Q: What is the target here, and where does the binder sit on it?

A: The target is a DUF6878 domain-containing protein from Rhodobacterales, possibly one domain of a longer chain. The binder is a nanobody, and its site centres on a target helix with Tyr8, Leu11, Ala12, Trp15, Arg16, Glu18 and Arg19 along it. Trp80 and Tyr84 on a second helix lie beside it, as do loop residues around Asp51 and Pro88. The surface is thus a mix of aromatic, greasy and charged groups.

Q: These are the sequences I start from, each numbered sequentially along its chain.
Target sequence: MTNPQIDYAALAAEWRAERETSLKASREALVAQLRTLGISEVTAEYEGYGDSGNVEDVTVQPVEVKLPEALATEVGDFAWSLAYHHHPGFENNEGGYGTLTWDIAADSITLDHADRFVDCSHSYDEGL
Starting nanobody: QVQLVESGGGLVQAGGSLRLSCAASGYTSSIPLLGWFRQAPGKEREGVAAMIVFSDKALYADSVKGRFTISRDKGKNTVYLQMDSLKPEDTATYYCAAMREDEGGDLVAQWGQGTQVTVSS

Modelled complex:
């Protein structure tokens, strides 16, 4: 009697579909919470390198509003997941970084994303 | 590089329960997908359960739905597999996996060393 097998491609497709759904649900919930706190803008900075990364800073407008630690963590996780969704594997090799800016009133998000790459400087020496 | 260490395997009678743990160490990044795979002797490794870390949404193979539950400790990279109503066909080496997409959109995984689960009839 053979065990059921799960196709890796099917798992990947299911995961992507659930990620899209989860991002949409998280966005809705976070916007509602952030509006309740009177926040008009969120900025999250992220960086990835060497198959690793994190969200370094989450800041808000107006600056005097204190963002509860748990909510800041949720916003950071959302920012990373959204950046990853649009730039899969950006943390590989030389990595990348960016800034998520979220207009809470309009529920409008921008990603200012940069991928790093290696370039070479060439030199030639003769008559040594 | 992430290191994954599974524990909690053992011998159990059919109908019994076990709880597997997987501790991740040596990483500083967000892992988007954590999961459990299993491999019986002479068989290919198969997916059992996975968790989308961002949302804690769980995905299961049909063969284990309703019997197995994946969970994690929020704020830590520790994932669990609660296995109830175990059957002899669940006998396998169970592997924890940390999974991410590469730039081509393919899943790539890092694996633990595995923990043996044996279900006697």
């Amino acid at each position: 009697m053979t065990n059921p097998q799960i196709d890796y491609a099917a798992l990947a497709a299911e995961w992507r579909a659930e990620r899209e759904t989860s991002l949409k649900a998280s966005r809705e919930a976070l916007v509602a919470q952030l509006r309740t706190l009177g926040i008009s803008e969120v900025t999250a900075e992220y960086e990835g390198y060497g198959d690793s990364g994190n969200v370094e800073d989450v800041t808000v407008q107006p600056v005097e509003v204190k963002l509860p630690e748990a909510l800041a963590t949720e916003v950071g996780d959302f920012a990373w997941s959204l950046a990853y969704h649009h730039h899969p594997g950006f943390e590989n090799n030389e990595g990348g970084y960016g800034t998520l800016t979220w207009d809470i009133a309009a529920d409008s998000i921008t990603l200012d994303h940069a991928d790093r790459f290696v370039d070479c400087s060439h030199s030639y020496d003769e008559g040594l | 590089q992430v290191q994954l260490v599974e524990s909690g395997g053992g011998l159990v009678q059919a109908g019994g329960s076990l709880r597997l743990s997987c501790a991740a160490s040596g990483y500083t990044s967000s892992i988007p997908l954590l999961g459990w795979f299993r491999q019986a002797p002479g068989k290919e490794r198969e997916g059992v359960a996975a968790m989308i870390v961002f949302s804690d949404k769980a995905l299961y193979a049909d063969s284990v739905k309703g019997r197995f539950t994946i969970s994690r400790d929020k704020g830590k990279n520790t994932v669990y597999l609660q296995m109830d109503s175990l059957k002899p066909e669940d006998t396998a080496t169970y592997y924890c996996a940390a999974m991410r997409e590469d730039e081509g959109g393919d899943l790539v995984a890092q694996w633990g060393q595995g923990t043996q689960v044996t279900v006697s009839s």
How far can the outcomes be trusted?

A: Structures and outcomes alike are computed predictions, not measurements, so whether any of these designs really binds is unknown. Each round is compared with the best design so far, the reference.

Q: The first round takes leucine 33 to tryptophan in CDR1 and leucine 107 to valine in CDR3. Does the variant retain, exceed or fall short of the reference's predicted binding?

A: It retains it, by prediction. In the reference, Leu33 rests against target Trp15, and Leu107 covers Leu11, Ala12 and Trp15. Trp33 keeps Trp15 and adds Arg16 and Arg19, while Val107 reaches only Tyr8 and Ala12. A larger side chain at one position and a smaller one at the other may roughly cancel. The reference stays as it was.

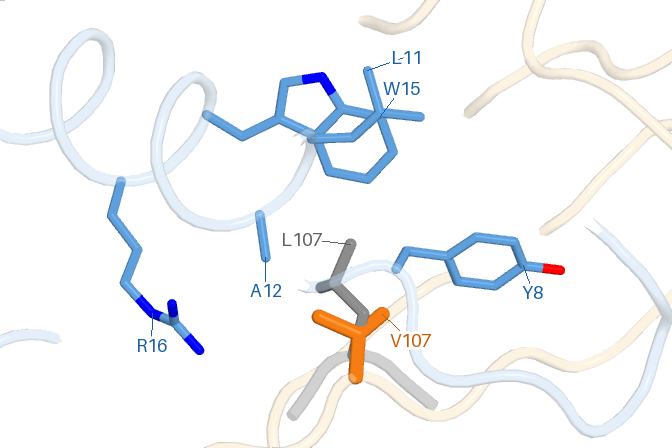
Leucine 107 to valine, with the old side chain gray, the new one orange and target residues Tyr8, Leu11, Ala12, Trp15 and Arg16 blue. These views use one predicted model apiece and draw its polar contacts as dashes; the text follows the consensus of the predictions, so the two can differ.

Q: Next come serine 30 to asparagine in CDR1, phenylalanine 54 to methionine in CDR2 and leucine 107 to tyrosine in CDR3. Is the variant predicted to bind more weakly than the reference, or more strongly?

A: More weakly, by prediction. In the reference, Ser30 touches target Trp80, Phe54 fills a patch formed by Ser22, Leu23, Ser26, Asp77, Phe78 and Ser81, and Leu107 lies over Leu11, Ala12 and Trp15. The variant's placement is too uncertain to read new contacts from. Tyrosine's extra bulk and polarity may suit the greasy spot under Leu107 poorly, but the three mutations cannot be separated. The reference is unchanged.

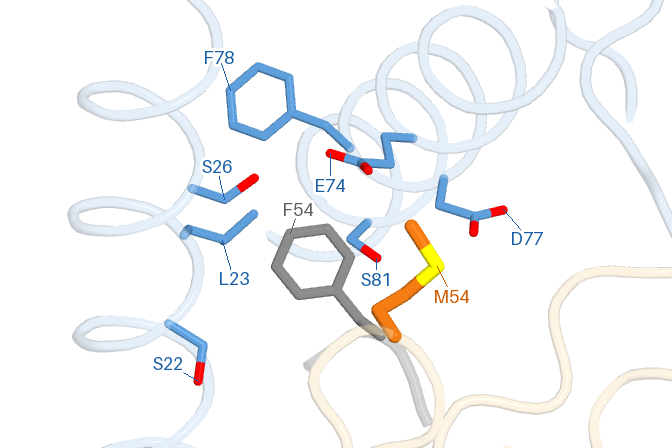
Phenylalanine 54 to methionine, laid onto the earlier design's pose, with target residues Ser22, Leu23, Ser26, Glu74, Asp77, Phe78 and Ser81.

Q: Now threonine 28 to aspartate and serine 29 to leucine, both in CDR1, with aspartate 102 to tyrosine in CDR3. Stronger or weaker predicted binding?

A: Weaker, by prediction. All three original residues make only light contact: Thr28 with target Ser52, Ser29 with Gly53, and Asp102 with Pro88, Gly89 and Asn92. Again the model gives no dependable placement for the variant. Asp28 would bring a negative charge close to acidic Asp51, which may count against it, though the other two changes could matter as much. The reference stands.

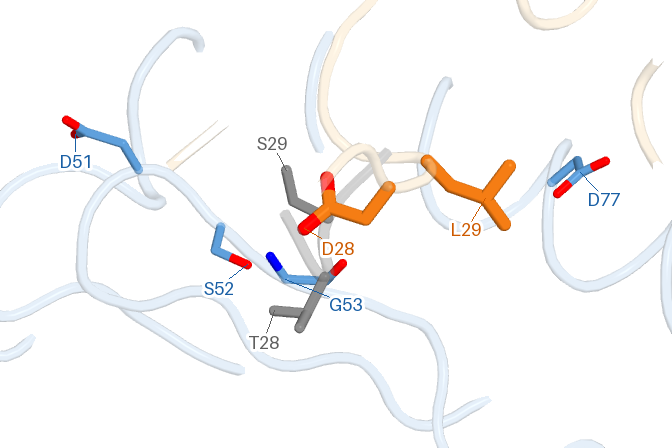
Serine 29 to leucine and threonine 28 to aspartate, laid onto the earlier design's pose, near target residues Asp51, Ser52, Gly53 and Asp77.

Q: A single mutation follows: leucine 33 to isoleucine, in CDR1. Does it give better predicted affinity than the reference has?

A: No, poorer predicted affinity. Leu33 rests on target Trp15, and the isoleucine version has no reliable pose to compare. The two side chains match in size and greasiness, so only the branching differs; shape may matter here, but the contacts do not explain the result. Leu33 stays in the reference.

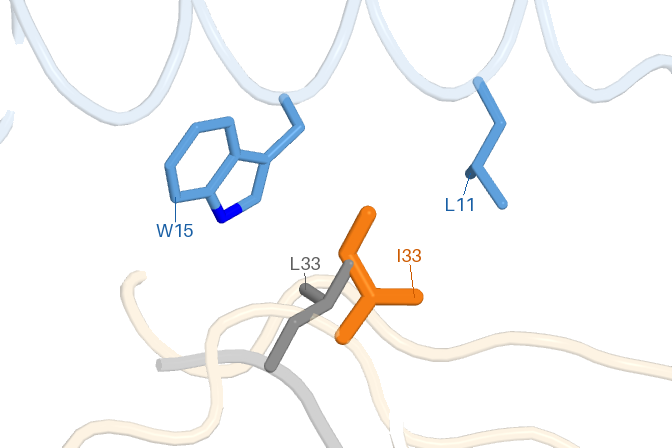
Leucine 33 to isoleucine, with target residues Leu11 and Trp15.

Q: The next pair is leucine 59 to arginine in CDR2 and methionine 99 to tryptophan in CDR3. Does the variant retain, exceed or fall short of the reference's predicted binding?

A: It exceeds it, by prediction. Leu59 had lain against target Glu14, Trp15 and Glu18; Arg59 forms a salt bridge with Glu14 and rests on Leu11. Met99 had only brushed Leu11, whereas Trp99 settles against Tyr8. The whole pose shifts, moving Leu33 from Trp15 to Leu11 and costing Ser30 its contact with Trp80. Opposite charges at Arg59 and Glu14 plausibly help, but the pair is untested separately. Both mutations enter the reference.

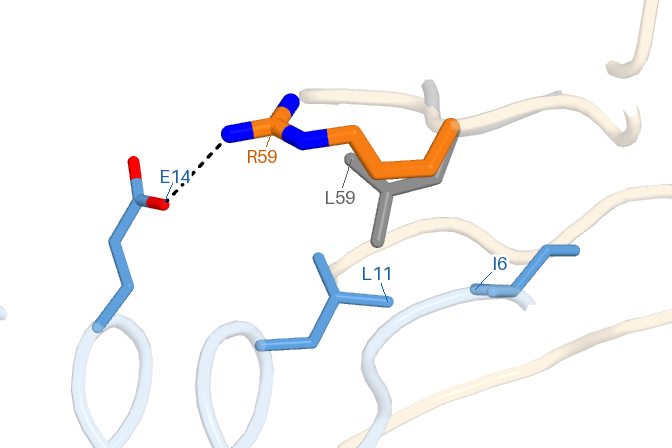
Leucine 59 to arginine, the old binder laid onto the new pose, with target residues Ile6, Leu11 and Glu14.

Q: With Arg59 and Trp99 in place, phenylalanine 54 in CDR2 goes to leucine. Weaker or stronger than the reference, by prediction?

A: Stronger, by prediction. In the shifted pose Phe54 touches target Glu18 and Ser22. Leu54 keeps Glu18 and drops Ser22, while neighbouring Ile52 gains contact with Glu18. A smaller side chain may simply fit this spot better. As the only change, Leu54 earns the credit and joins the reference.

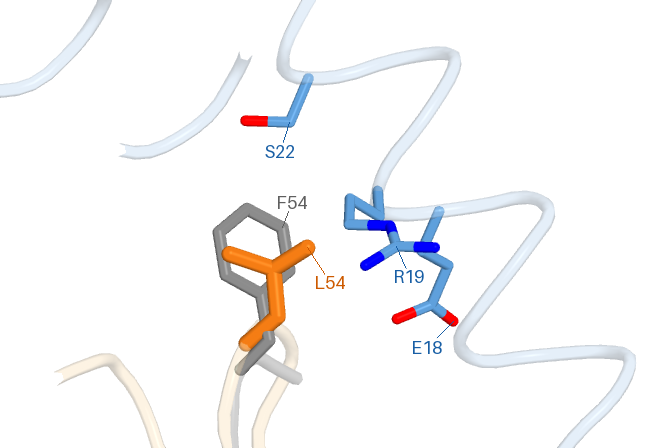
Phenylalanine 54 to leucine, with target residues Glu18, Arg19 and Ser22.

Q: Three neighbours in CDR1 change together: serine 29 to arginine, serine 30 to aspartate and isoleucine 31 to valine. Stronger or weaker predicted binding?

A: Neither; the prediction is about equal. Ser29 had only grazed target Trp80 and Tyr84, while Arg29 forms a salt bridge with Asp77 and lies on Trp80. Positions 30 and 31 have no steady contact before or after. Meanwhile Thr28 trades its hydrogen bond to Glu91 for ones to Ser52 and the backbone of Gly53. The added charge pair may be offset by that rearrangement. None of the three is carried forward.

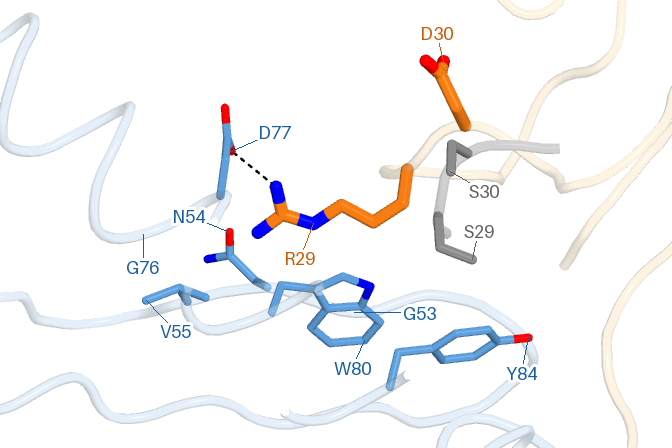
Serine 29 to arginine and serine 30 to aspartate, with target residues Gly53, Asn54, Val55, Gly76, Asp77, Trp80 and Tyr84.

Q: Now leucine 33 to glutamine in CDR1 with leucine 107 to methionine in CDR3. Better predicted affinity than the reference?

A: No, poorer predicted affinity. Gln33 still rests on target Leu11, as Leu33 did, and its side chain adds a hydrogen bond to the backbone of Ala12. Met107 keeps Trp15 but loses Ala12. Arg100 and Glu101 gain salt bridges to Glu91 and Arg16, yet Thr28 loses its contacts with Asp51 and Glu91. A polar side chain may be a poor match for the greasy spot at Leu11, though Met107 could share the blame. The reference keeps both leucines.

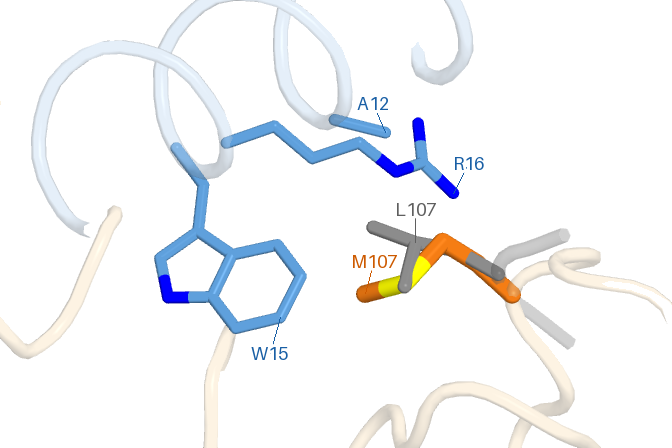
Leucine 107 to methionine, with target residues Ala12, Trp15 and Arg16.

Q: Proline 32 in CDR1 goes to valine and aspartate 106 in CDR3 to leucine. Does the variant retain, exceed or fall short of the reference's predicted binding?

A: It falls short, by prediction. Val32 lies against target Trp15 just as Pro32 did. Asp106 had only grazed Arg16; Leu106 rests on Ala12 instead. Glu101 gains a salt bridge to Arg16, but Thr28 loses Ser52 and Glu91. Removing a negative charge near Arg16 may hurt, although the two mutations are not separated. The reference does not change.

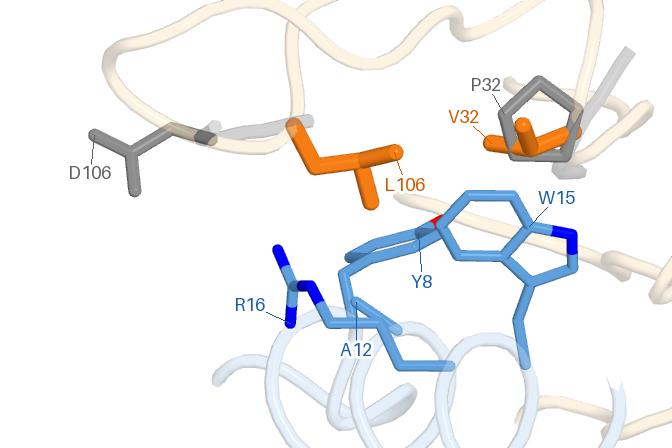
Proline 32 to valine and aspartate 106 to leucine, with target residues Tyr8, Ala12, Trp15 and Arg16.

Q: Threonine 28 to valine and leucine 33 to lysine in CDR1 join aspartate 102 to serine in CDR3. Weaker or stronger, by prediction?

A: Far weaker, by prediction. Thr28 touches target Asp51, Ser52 and Glu91, with a hydrogen bond to Glu91; Leu33 sits on Leu11; Asp102 only skims Pro88 and Gly89. No trustworthy pose emerges for the variant. Lysine would put a charge where leucine meets a greasy residue, a likely problem, but valine's inability to hydrogen-bond through its side chain may add to it. All three are dropped.

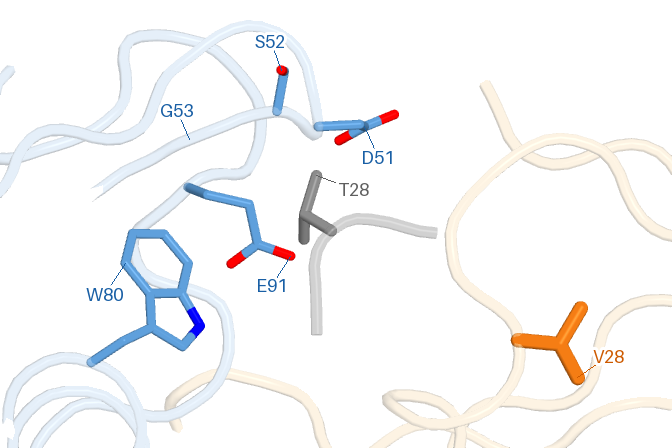
Threonine 28 to valine, laid onto the earlier design's pose, with target residues Asp51, Ser52, Gly53, Trp80 and Glu91.

Q: The next set is serine 30 to aspartate and proline 32 to alanine in CDR1, plus glutamate 103 to arginine in CDR3. Stronger or weaker predicted binding?

A: Stronger, by prediction. Glu103 had touched only target Gly89. Arg103 covers Gly89 and Phe90, its side chain hydrogen-bonds to the backbones of Phe90 and Asn92, and it forms a salt bridge with Asp115. Asp30, replacing a serine without steady contact, hydrogen-bonds to Trp80 and meets Tyr84, while Ala32 keeps Trp15. Tyr27 takes over Asp51, Ser52 and Glu91 as Thr28 lets go. Arginine's positive charge opposite Asp115 is a plausible gain, but the credit belongs to the set. All three enter the reference.

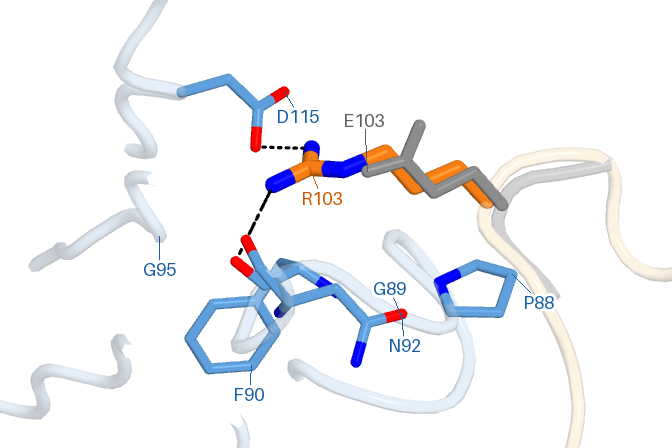
Glutamate 103 to arginine, with target residues Pro88, Gly89, Phe90, Asn92, Gly95 and Asp115.

Q: From that reference, aspartate 30 goes to asparagine and leucine 33 to isoleucine in CDR1, and arginine 59 to leucine in CDR2. Better predicted affinity?

A: No, poorer predicted affinity. Asn30 keeps the hydrogen bond to target Trp80 and the contact with Tyr84, and Ile33 still rests on Leu11. Leu59 also stays on Leu11 but loses the salt bridge with Glu14, and nearby Lys57 loses its salt bridge with Glu18. Less charge pairing may contribute, yet isoleucine 33 also did worse alone in the earlier pose, so the cause stays open. The reference holds.

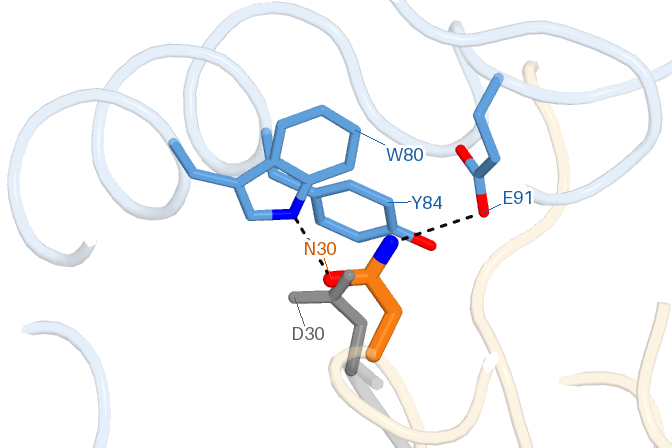
Aspartate 30 to asparagine, with target residues Trp80, Tyr84 and Glu91.

Q: Arginine 59 to leucine returns, now with serine 29 to arginine in CDR1. Does the variant retain, exceed or fall short of the reference's predicted binding?

A: It retains it, by prediction. Leu59 again gives up the Glu14 salt bridge, and Lys57 again loses Glu18. On the other side, Arg29 gains a salt bridge with target Asp77, a hydrogen bond to Asn54 and contact with Trp80, where Ser29 had nothing steady. One set of charge pairs may stand in for the other. The reference keeps Ser29 and Arg59.

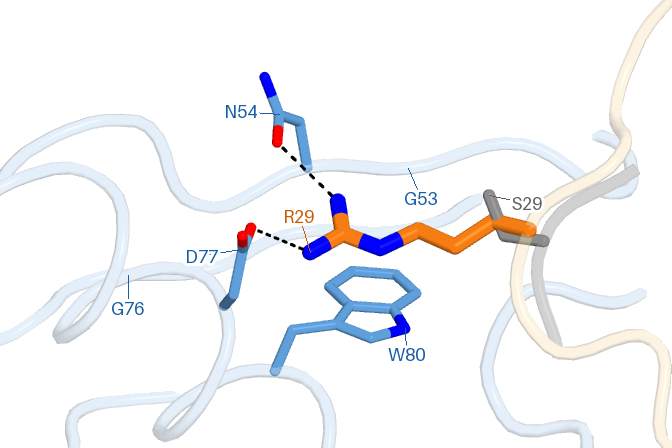
Serine 29 to arginine, with target residues Gly53, Asn54, Gly76, Asp77 and Trp80.

Q: Aspartate 30 to isoleucine in CDR1, lysine 57 to histidine in CDR2 and glutamate 101 to tryptophan in CDR3 come together. Weaker or stronger, by prediction?

A: Weaker, by prediction. Ile30 spreads over target Trp15, Arg19, Trp80 and Tyr84, and Trp101 over Ala12, Trp15, Tyr84 and Pro88. But Glu101's salt bridge with Arg19 and its backbone hydrogen bond to Tyr84 are gone, and His57 makes no steady contact where Lys57 had paired with Glu14 and Glu18. The lost charge pairs may outweigh the added greasy contact, with no single mutation to blame. The reference remains.

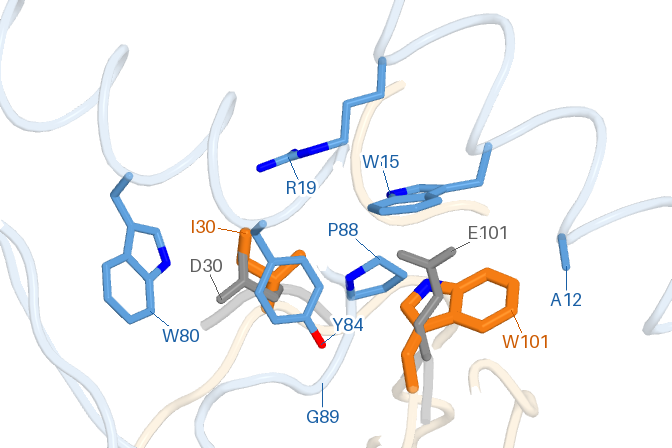
Glutamate 101 to tryptophan and aspartate 30 to isoleucine, with target residues Ala12, Trp15, Arg19, Trp80, Tyr84, Pro88 and Gly89.

Q: A single mutation in CDR2 is next: isoleucine 52 to tyrosine. Stronger or weaker predicted binding?

A: Far weaker, by prediction. Ile52 lies among target Leu11, Glu14, Trp15 and Glu18. Tyr52 keeps the first three and adds hydrogen bonds to Glu14 and the backbone of Leu11, losing only Glu18. The contacts alone do not explain so large a drop; tyrosine's greater size may strain a closely filled spot. Ile52 stays.

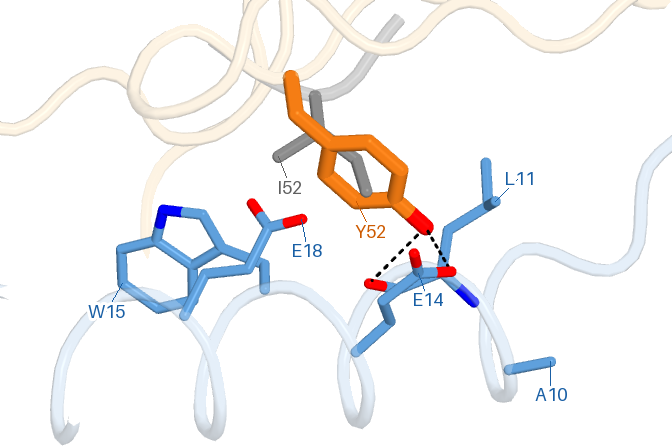
Isoleucine 52 to tyrosine, with target residues Ala10, Leu11, Glu14, Trp15 and Glu18.

Q: Aspartate 106 in CDR3 goes to glutamate, alone. Better predicted affinity than the reference?

A: No, about equal predicted affinity. Both side chains only graze target Arg16. The negative charge is kept and the side chain is just slightly longer, which fits so small an effect. The reference keeps Asp106.

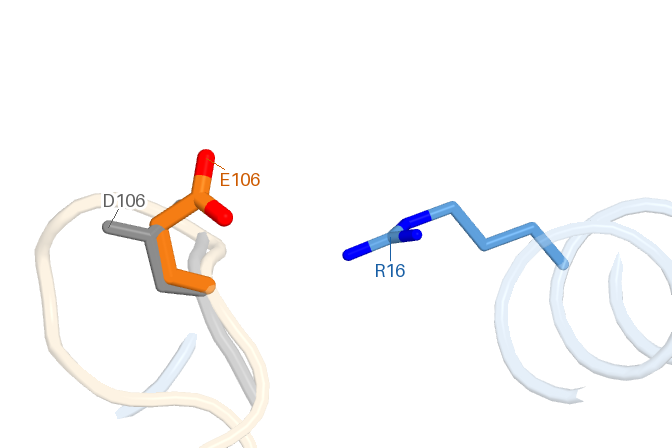
Aspartate 106 to glutamate, with target residue Arg16.

Q: Lysine 57 to arginine in CDR2 is joined by arginine 100 to proline and glutamate 101 to threonine in CDR3. Does the variant retain, exceed or fall short of the reference's predicted binding?

A: It falls short, by prediction. Arg57 preserves both salt bridges, to target Glu14 and Glu18. Pro100 loses a faint touch on Tyr84 and Glu91. Thr101 keeps Trp15 but loses Pro88, the salt bridge with Arg19 and the backbone hydrogen bond to Tyr84. Asp30 picks up a salt bridge with Arg19, while Tyr27 lets go of Asp51, Ser52 and Glu91. Losing the charge at 101 is a likely factor, though Pro100 cannot be cleared. The reference is unchanged.

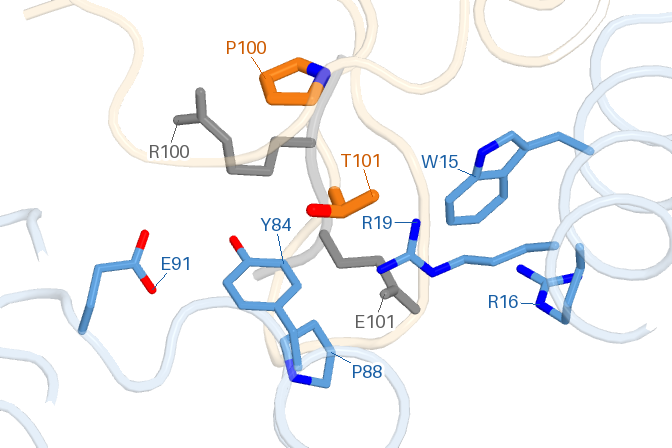
Glutamate 101 to threonine and arginine 100 to proline, with target residues Trp15, Arg16, Arg19, Tyr84, Pro88 and Glu91.

Q: Which design is best overall, then?

A: It is the reference carrying Asp30, Ala32, Leu54, Arg59, Trp99 and Arg103. It is predicted to be far better than the start, with moderate confidence in its modelled interface.
Best design: QVQLVESGGGLVQAGGSLRLSCAASGYTSDIALLGWFRQAPGKEREGVAAMIVLSDKARYADSVKGRFTISRDKGKNTVYLQMDSLKPEDTATYYCAAWREDRGGDLVAQWGQGTQVTVSS

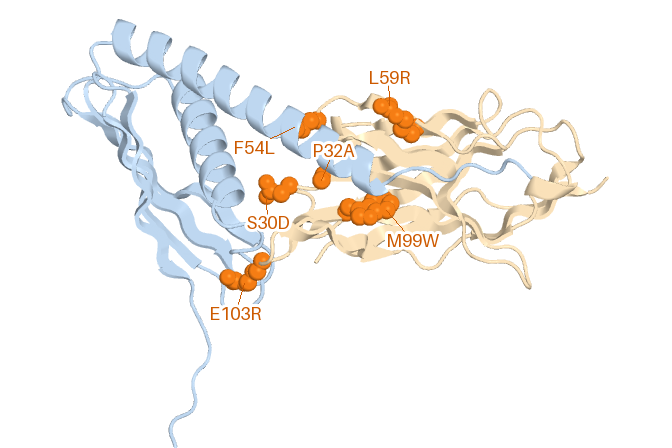
The whole complex, with the target pale blue, the binder pale orange and the side chains that differ from the start shown as orange spheres.

Q: What does this target want from a binder?

A: The predictions favor a compact greasy core over the first helix. Leucine at 33 faces target Leu11, and isoleucine, glutamine and lysine there all appear in weaker variants, with isoleucine tested alone. Tryptophan at 33 held even in the starting pose, alongside valine 107. Isoleucine at 52 is strongly preferred to tyrosine, and leucine at 54 to phenylalanine. Leucine at 107 is the safe choice, though its replacements were never tested alone.

Around that core, the predictions favor charges that answer the target's own. A positive side chain at 57 can pair with Glu14 and Glu18. Arginine at 59 can pair with Glu14, but leucine there did as well when arginine 29 came with it. Glutamate at 101 pairs with Arg19, and both variants lacking it were weaker, always with other changes. Arginine at 103 reaches Phe90, Asn92 and Asp115, and tryptophan at 99 covers Tyr8; each arrived in a winning set, so its own share is unknown. A negative side chain at 106 near Arg16 looks sensible, with aspartate and glutamate equivalent.

What to avoid, on these predictions, is bulk at 52, polar or charged groups at 33, and giving up the charge at 101 for more greasy surface. An extra hydrogen bond or wider contact is no guarantee: several variants gained one and were still predicted to bind more weakly.